The target was Probable small nuclear ribonucleoprotein G.

Target sequence: MSKAHPPEVKKYMDKRMMLKLNGGRAVTGILRGFDPFMNVVLDDTVEECKDNTKNNIGMVVIRGNSIVMVEALDRV

Starting nanobody, numbered sequentially along the chain: EVQLVESGGGVVQPGRSLRLSCAASGFTFSDYTRHWVRQAPGKGLEWIGNIWSDGSTFYNPSLKSLVTISRDDSTNTLYLQMNSLRAEDTAIYYCARLIEITDDTSGSDGKSYWGKGTLVTVSS

Backbone model:
């Protein structure tokens, strides 16, 4: 529980986010949920694989230990 | 094969409580995170919350005070307790085992599993 940053993440609920993941992967999706360990639930999620294949994967969980960087897209 | 079957929906009056169940089969129930998700008429999916393999529960902040998720590993059943129901809680309620994106590409079968849903109608 002590590693979480819920207040910072909470203000981005229902906003589109980009997450850079381990291994050169990335996802974008709408933030629908999170926990203190930065596990997040995204909707309308597009996964950009390491080989640049893009997959529409719907509602998914992104495990916090895979996240390298988080960026909000709706305010830009 | 993985199956999730919701039950307990129906017509309820505003202000009442309702507990939904989700029976699971085809996987080791305690090894997977499970979720409740609902869809109101004409709306998109709304994530309600989850329960992790260790029993920890987390909720959509907007619903947190209204719902409780629990499980019974001996019967492979997931529960959603909803209190003080209102008309806006009318929805199809799904239980799901969602895709988990993680470091280990060998740790998941890469598929989401959803039940068929159970309809809850909150009406006078």

Every structure and effect on binding described here came from computation, and none was measured in an experiment.

The first mutant carried p.Ile101His in the binder's CDR3 loop. Ile101 had rested against target Ile62 while its backbone hydrogen-bonded to the backbones of target Val61 and Arg63. The mutant was predicted to bind worse. It could not be placed reliably on the target, so its contacts were unknown, but a polar ring was probably a poor substitute for an aliphatic side chain beside Ile62.

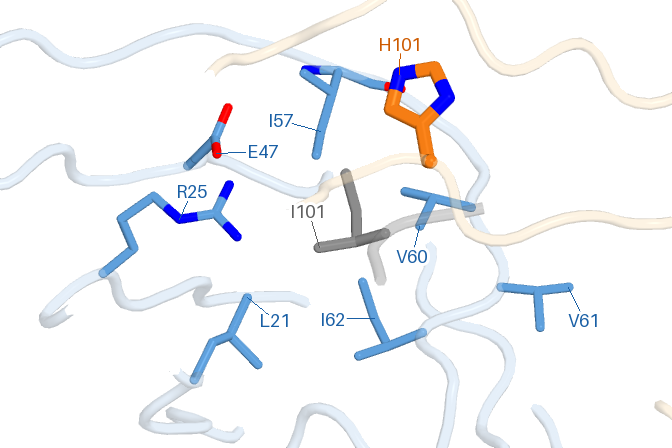
The p.Ile101His edit, with the old side chain in gray, the new one in orange, and target residues including Val60, Val61 and Ile62 in blue. In every panel, a dashed line is a polar contact in that particular model; the description keeps to bonds found in a majority of the models.

With p.Ile101Thr, the same neighbour of target Ile62 became smaller and gained a hydroxyl. Computed binding went down. Thr101 still touched Ile62 and kept the backbone bond to target Val61, but the bond to Arg63 was gone. Threonine branches at the beta carbon just as isoleucine does, which suggested that branching alone was insufficient and that nonpolar bulk mattered.

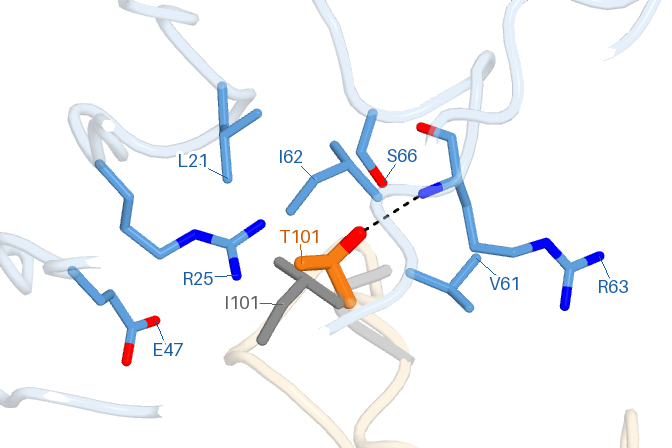
Binder position 101 in p.Ile101Thr, near target Val61, Ile62 and Arg63.

The edit p.Ile99Val shortened another CDR3 isoleucine, which lay against target Val60 and paired its backbone with that of target Val61. The modelled interface was about as good as before, and the starting design was retained. Val99 made the same contacts, so the extra carbon of isoleucine apparently contributed little.

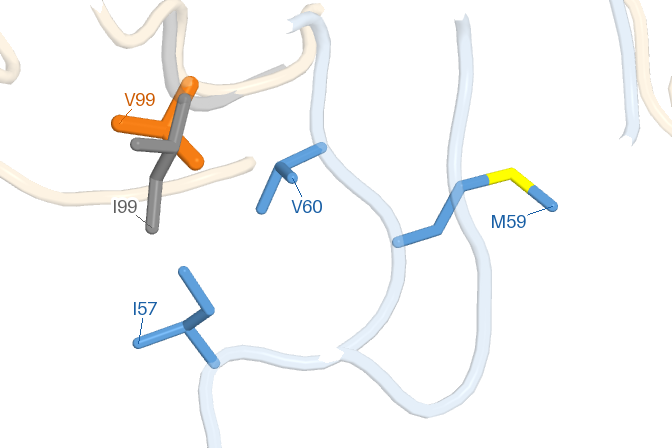
The p.Ile99Val edit beside target Ile57, Met59 and Val60.

Binder Thr102 touched target Arg63, and its backbone hydrogen-bonded to target Arg25. Replacing it with a larger, nonpolar residue, p.Thr102Leu, was predicted to destabilize the complex. Leu102 preserved both interactions, so the contacts did not explain the decline. Hydrophobic bulk may have been unwelcome among these polar neighbours.

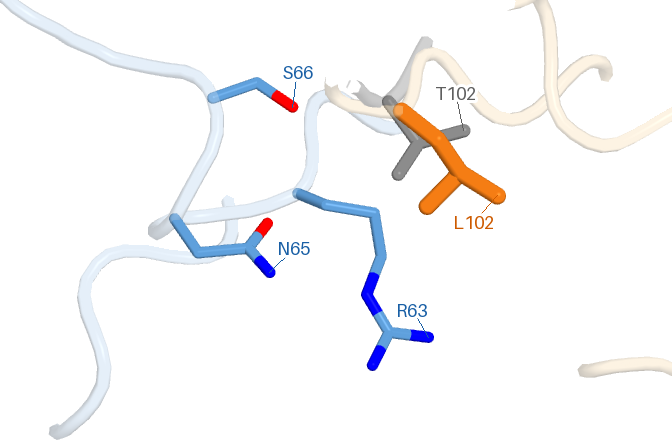
The p.Thr102Leu edit with target Arg63, Asn65 and Ser66.

In p.Thr102Ile, the residue against target Arg63 kept its beta branch but exchanged its hydroxyl for an ethyl group. This mutant was inferior by the score. Again, the Arg63 contact and the backbone bond to target Arg25 survived. Taken with leucine, the result suggested that a larger, greasier side chain did not suit this site, wherever it branched.

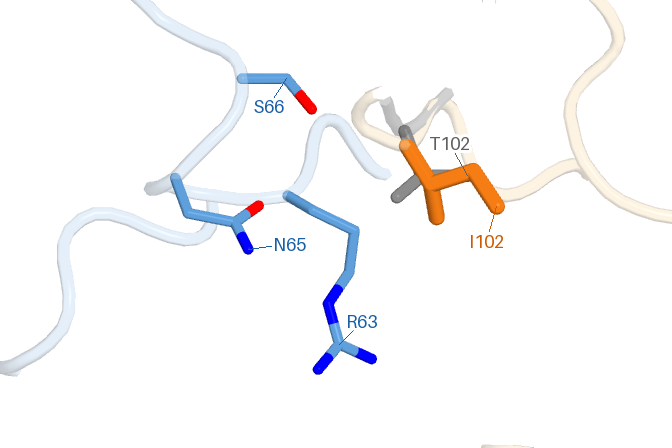
Target Arg63, Asn65 and Ser66 around the binder's p.Thr102Ile edit.

The next edit, p.Leu98Tyr, put an aromatic ring where a CDR3 leucine had nestled against target Met59 and Val61. Computed binding went down sharply. No dependable bound arrangement emerged, leaving the cause uncertain. Tyrosine's long, rigid, hydroxyl-tipped side chain may have fitted badly against this nonpolar patch.

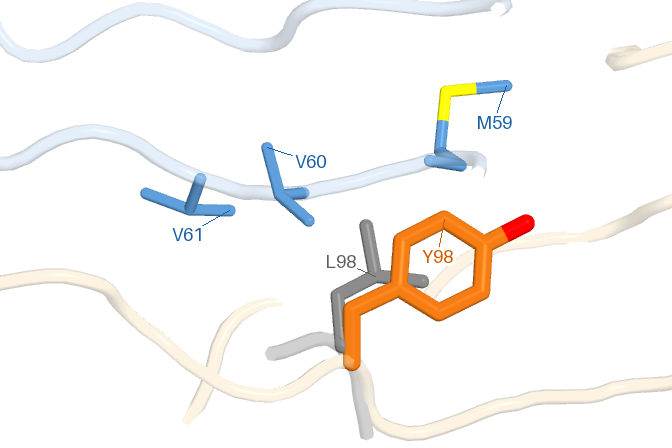
The p.Leu98Tyr edit next to target Met59, Val60 and Val61.

A flexible, positively charged side chain replaced that leucine in p.Leu98Lys, again facing target Met59 and Val61. The mutant was predicted to bind far worse, and its position on the target was uncertain too. Burying a charge without a partner is costly, and both replacements were consistent with a site that preferred a compact hydrocarbon.

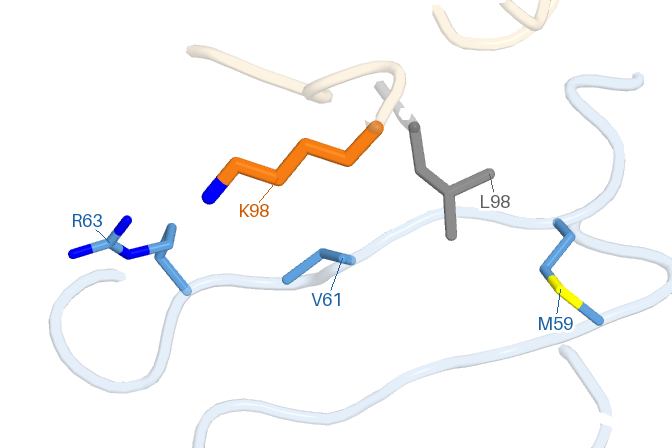
The p.Leu98Lys mutant laid onto the earlier design's pose, with target Met59, Val61 and Arg63.

The edit p.Ile101Pro altered the binder residue that contacted target Ile62 and bonded to the backbones of Val61 and Arg63. The result was inferior by the score, and no trustworthy placement was found. Proline lacks an amide hydrogen to donate, so it could have disrupted backbone pairing. Like histidine and threonine, it also probably failed to reproduce isoleucine's nonpolar fit.

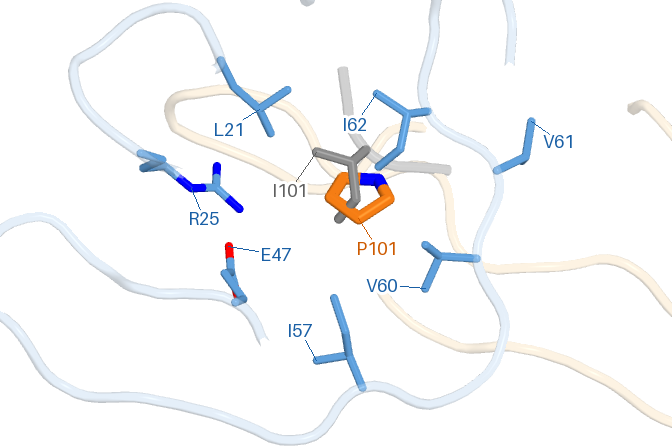
The p.Ile101Pro edit among target residues including Leu21, Val61 and Ile62.

With p.Thr102Ser, the binder residue touching target Arg63 and bonded to Arg25 lost a methyl group but kept its hydroxyl. The modelled interface improved, and this mutant became the best design so far. Ser102 made the same contacts as threonine. Elsewhere, the backbones of binder Leu45, Thr105 and Gly107 gained hydrogen bonds to target Arg32, Arg25 and Glu47, respectively, while binder Trp47 lost contact with target Met59. A small polar residue may have let the loop settle more comfortably, which would also fit the results for leucine and isoleucine.

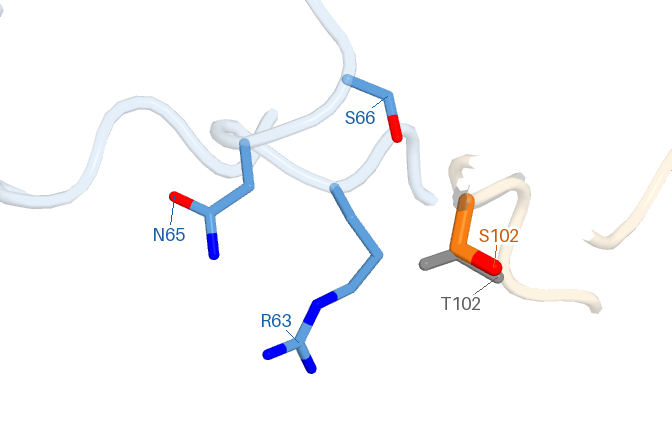
The p.Thr102Ser edit alongside target Arg63, Asn65 and Ser66.

On the Ser102 background, p.Ser106Lys placed a positive charge at a CDR3 position that had only grazed target Glu47. Computed binding went down. Lys106 formed no lasting contact with the target, despite the opposite charge of Glu47. The backbone bonds from binder Thr105 and Gly107 to target Arg25 and Glu47 disappeared, although binder Asp103 gained contact with target Asn65. The cost probably lay in disturbing the surrounding loop.

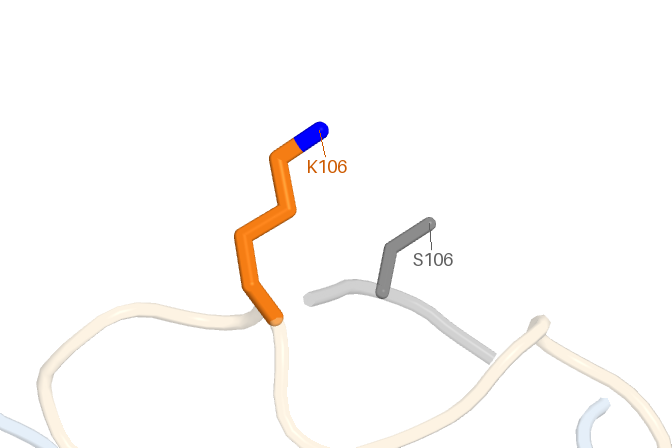
The p.Ser106Lys edit, with the old binder laid onto the new pose and no target residue close enough to be drawn.

In the best design so far, binder Asp103 hydrogen-bonded to target Asn22 and Ser66, with its backbone also bonding to Ser66. The edit p.Asp103Pro left computed binding essentially unchanged and was not kept. Pro103 gave up those bonds and leaned against target Asn65 and Ser66, while binder Phe58 picked up target Phe37. The new packing may have offset the lost polar interactions.

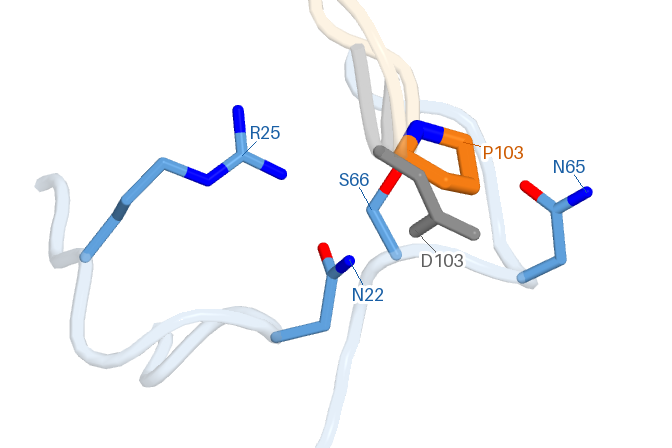
The p.Asp103Pro edit with target Asn22, Arg25, Asn65 and Ser66.

The edit p.Ser106Asp introduced a negative charge where the binder's serine had brushed target Glu47. The modelled interface deteriorated. Asp106 found no stable partner, and binder Thr105 and Gly107 again lost their backbone bonds to the target. Because opposite charges caused the same losses, repulsion from Glu47 was an incomplete explanation. More likely, the small, neutral serine supported the loop shape that those bonds required.

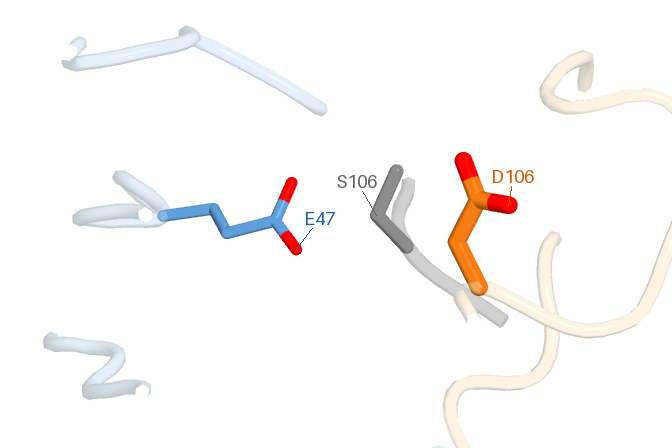
The binder's p.Ser106Asp edit and target Glu47.

In CDR2, p.Phe58His put a smaller, more polar ring in place of one that lay against target Asp35 and Pro36. This was predicted to destabilize the complex. His58 hydrogen-bonded to Asp35 and touched both it and target Phe37, but binder Trp47 lost target Arg32, and binder Glu100 lost target Val61. The added hydrogen bond apparently did not repay the loss of nonpolar packing.

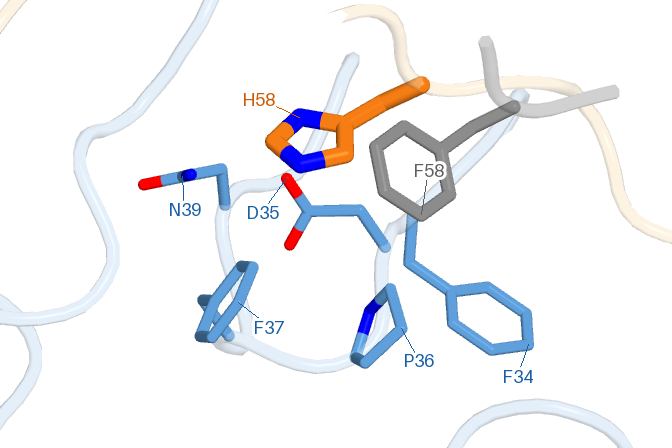
The p.Phe58His edit near target Asp35, Pro36 and Phe37.

Binder His35, in CDR1, made only glancing contact with target Val41 and Val61, and p.His35Leu made it hydrophobic. The mutant was far inferior by the score. Leu35 did settle against both valines, and binder Trp52 and Phe58 gained target Val61 and Phe34, respectively. However, binder Val37 lost target Met59, Phe58 lost target Pro36, and the backbone of binder Leu45 no longer bonded to target Arg32. The closer local fit may have shifted the wider binding face, though these exchanges did not fully explain so large a drop.

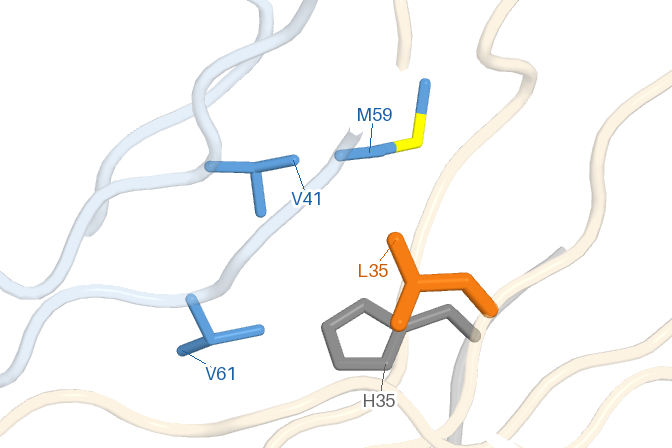
The p.His35Leu edit facing target Val41, Met59 and Val61.

Back in CDR3, p.Ser108Lys lengthened a residue that had skimmed target Glu47, Asn55 and Ile57. The mutant was predicted to bind about equally well, so serine stayed. Lys108 touched Asn55 and bonded to Glu47 through its backbone, while the bond between binder Leu45 and target Arg32 was lost. The gains and the loss seemed to cancel.

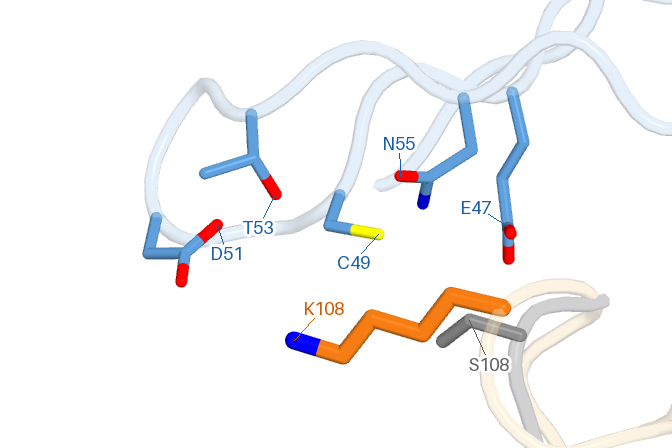
The p.Ser108Lys edit with target residues including Glu47, Asp51 and Asn55.

The edit p.Phe58Met exchanged the binder's ring against target Asp35 and Pro36 for a flexible, nonpolar chain. Computed binding went up, and the edit was kept. Met58 contacted target Phe34, Asp35, Asn39 and Val40. Binder His35 and Trp52 now pressed against target Val61, and binder Trp47 regained target Met59. In return, binder Leu98 lost Val61, and the backbones of binder Leu45 and Asp103 lost their bonds to target Arg32 and Ser66. Methionine probably followed this surface more closely than the rigid ring of either phenylalanine or histidine.

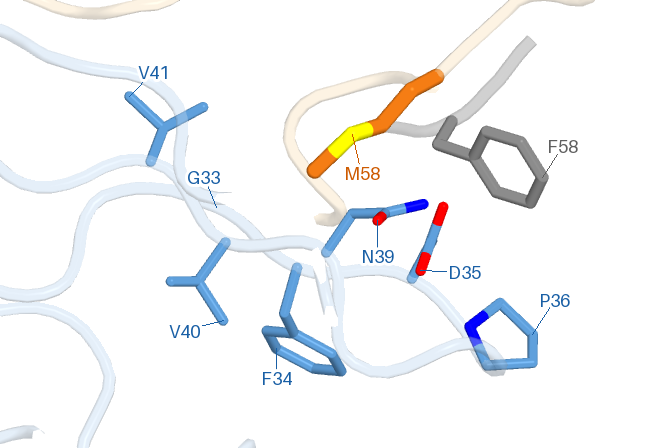
The p.Phe58Met edit beside target Phe34, Asp35, Asn39 and Val40.

The best design overall combined p.Thr102Ser and p.Phe58Met. It was predicted to bind far better than the starting nanobody, and its interface was modelled with confidence.

Final sequence: EVQLVESGGGVVQPGRSLRLSCAASGFTFSDYTRHWVRQAPGKGLEWIGNIWSDGSTMYNPSLKSLVTISRDDSTNTLYLQMNSLRAEDTAIYYCARLIEISDDTSGSDGKSYWGKGTLVTVSS

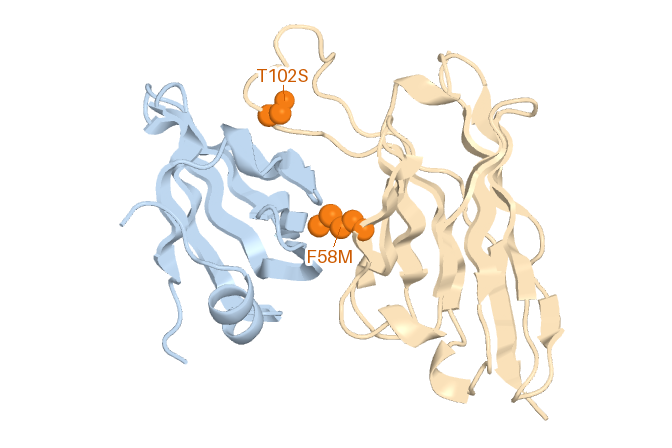
The whole final complex, with the target in pale blue, the binder in pale orange, and the side chains of binder Met58 and Ser102 as orange spheres.

For this target, the predictions favored a CDR3 that ran along the stretch from Met59 to Arg63, with binder positions 99 and 101 pairing backbone to backbone with target Val61 and Arg63. The preferred side chains were aliphatic: leucine at 98 against target Met59, isoleucine or valine at 99 against Val60, and isoleucine at 101 against Ile62. Binder Glu100 added a salt bridge to target Arg63, framework residues Val37, Leu45 and Trp47 gathered around target Met59, and binder Trp52 covered target Asn39, Val61 and Arg63, although none of these binder positions was varied.

Around that core, the predictions favored a flexible nonpolar residue at binder position 58, small polar serines at 102 and 106, and histidine over leucine at 35. Positions 103 and 108 tolerated proline and lysine, respectively. The choices to avoid, by the same predictions, were histidine at 58, histidine, threonine or proline at 101, hydrophobic bulk at 102, either charge at 106 and, above all, leucine at 35 and tyrosine or lysine at 98.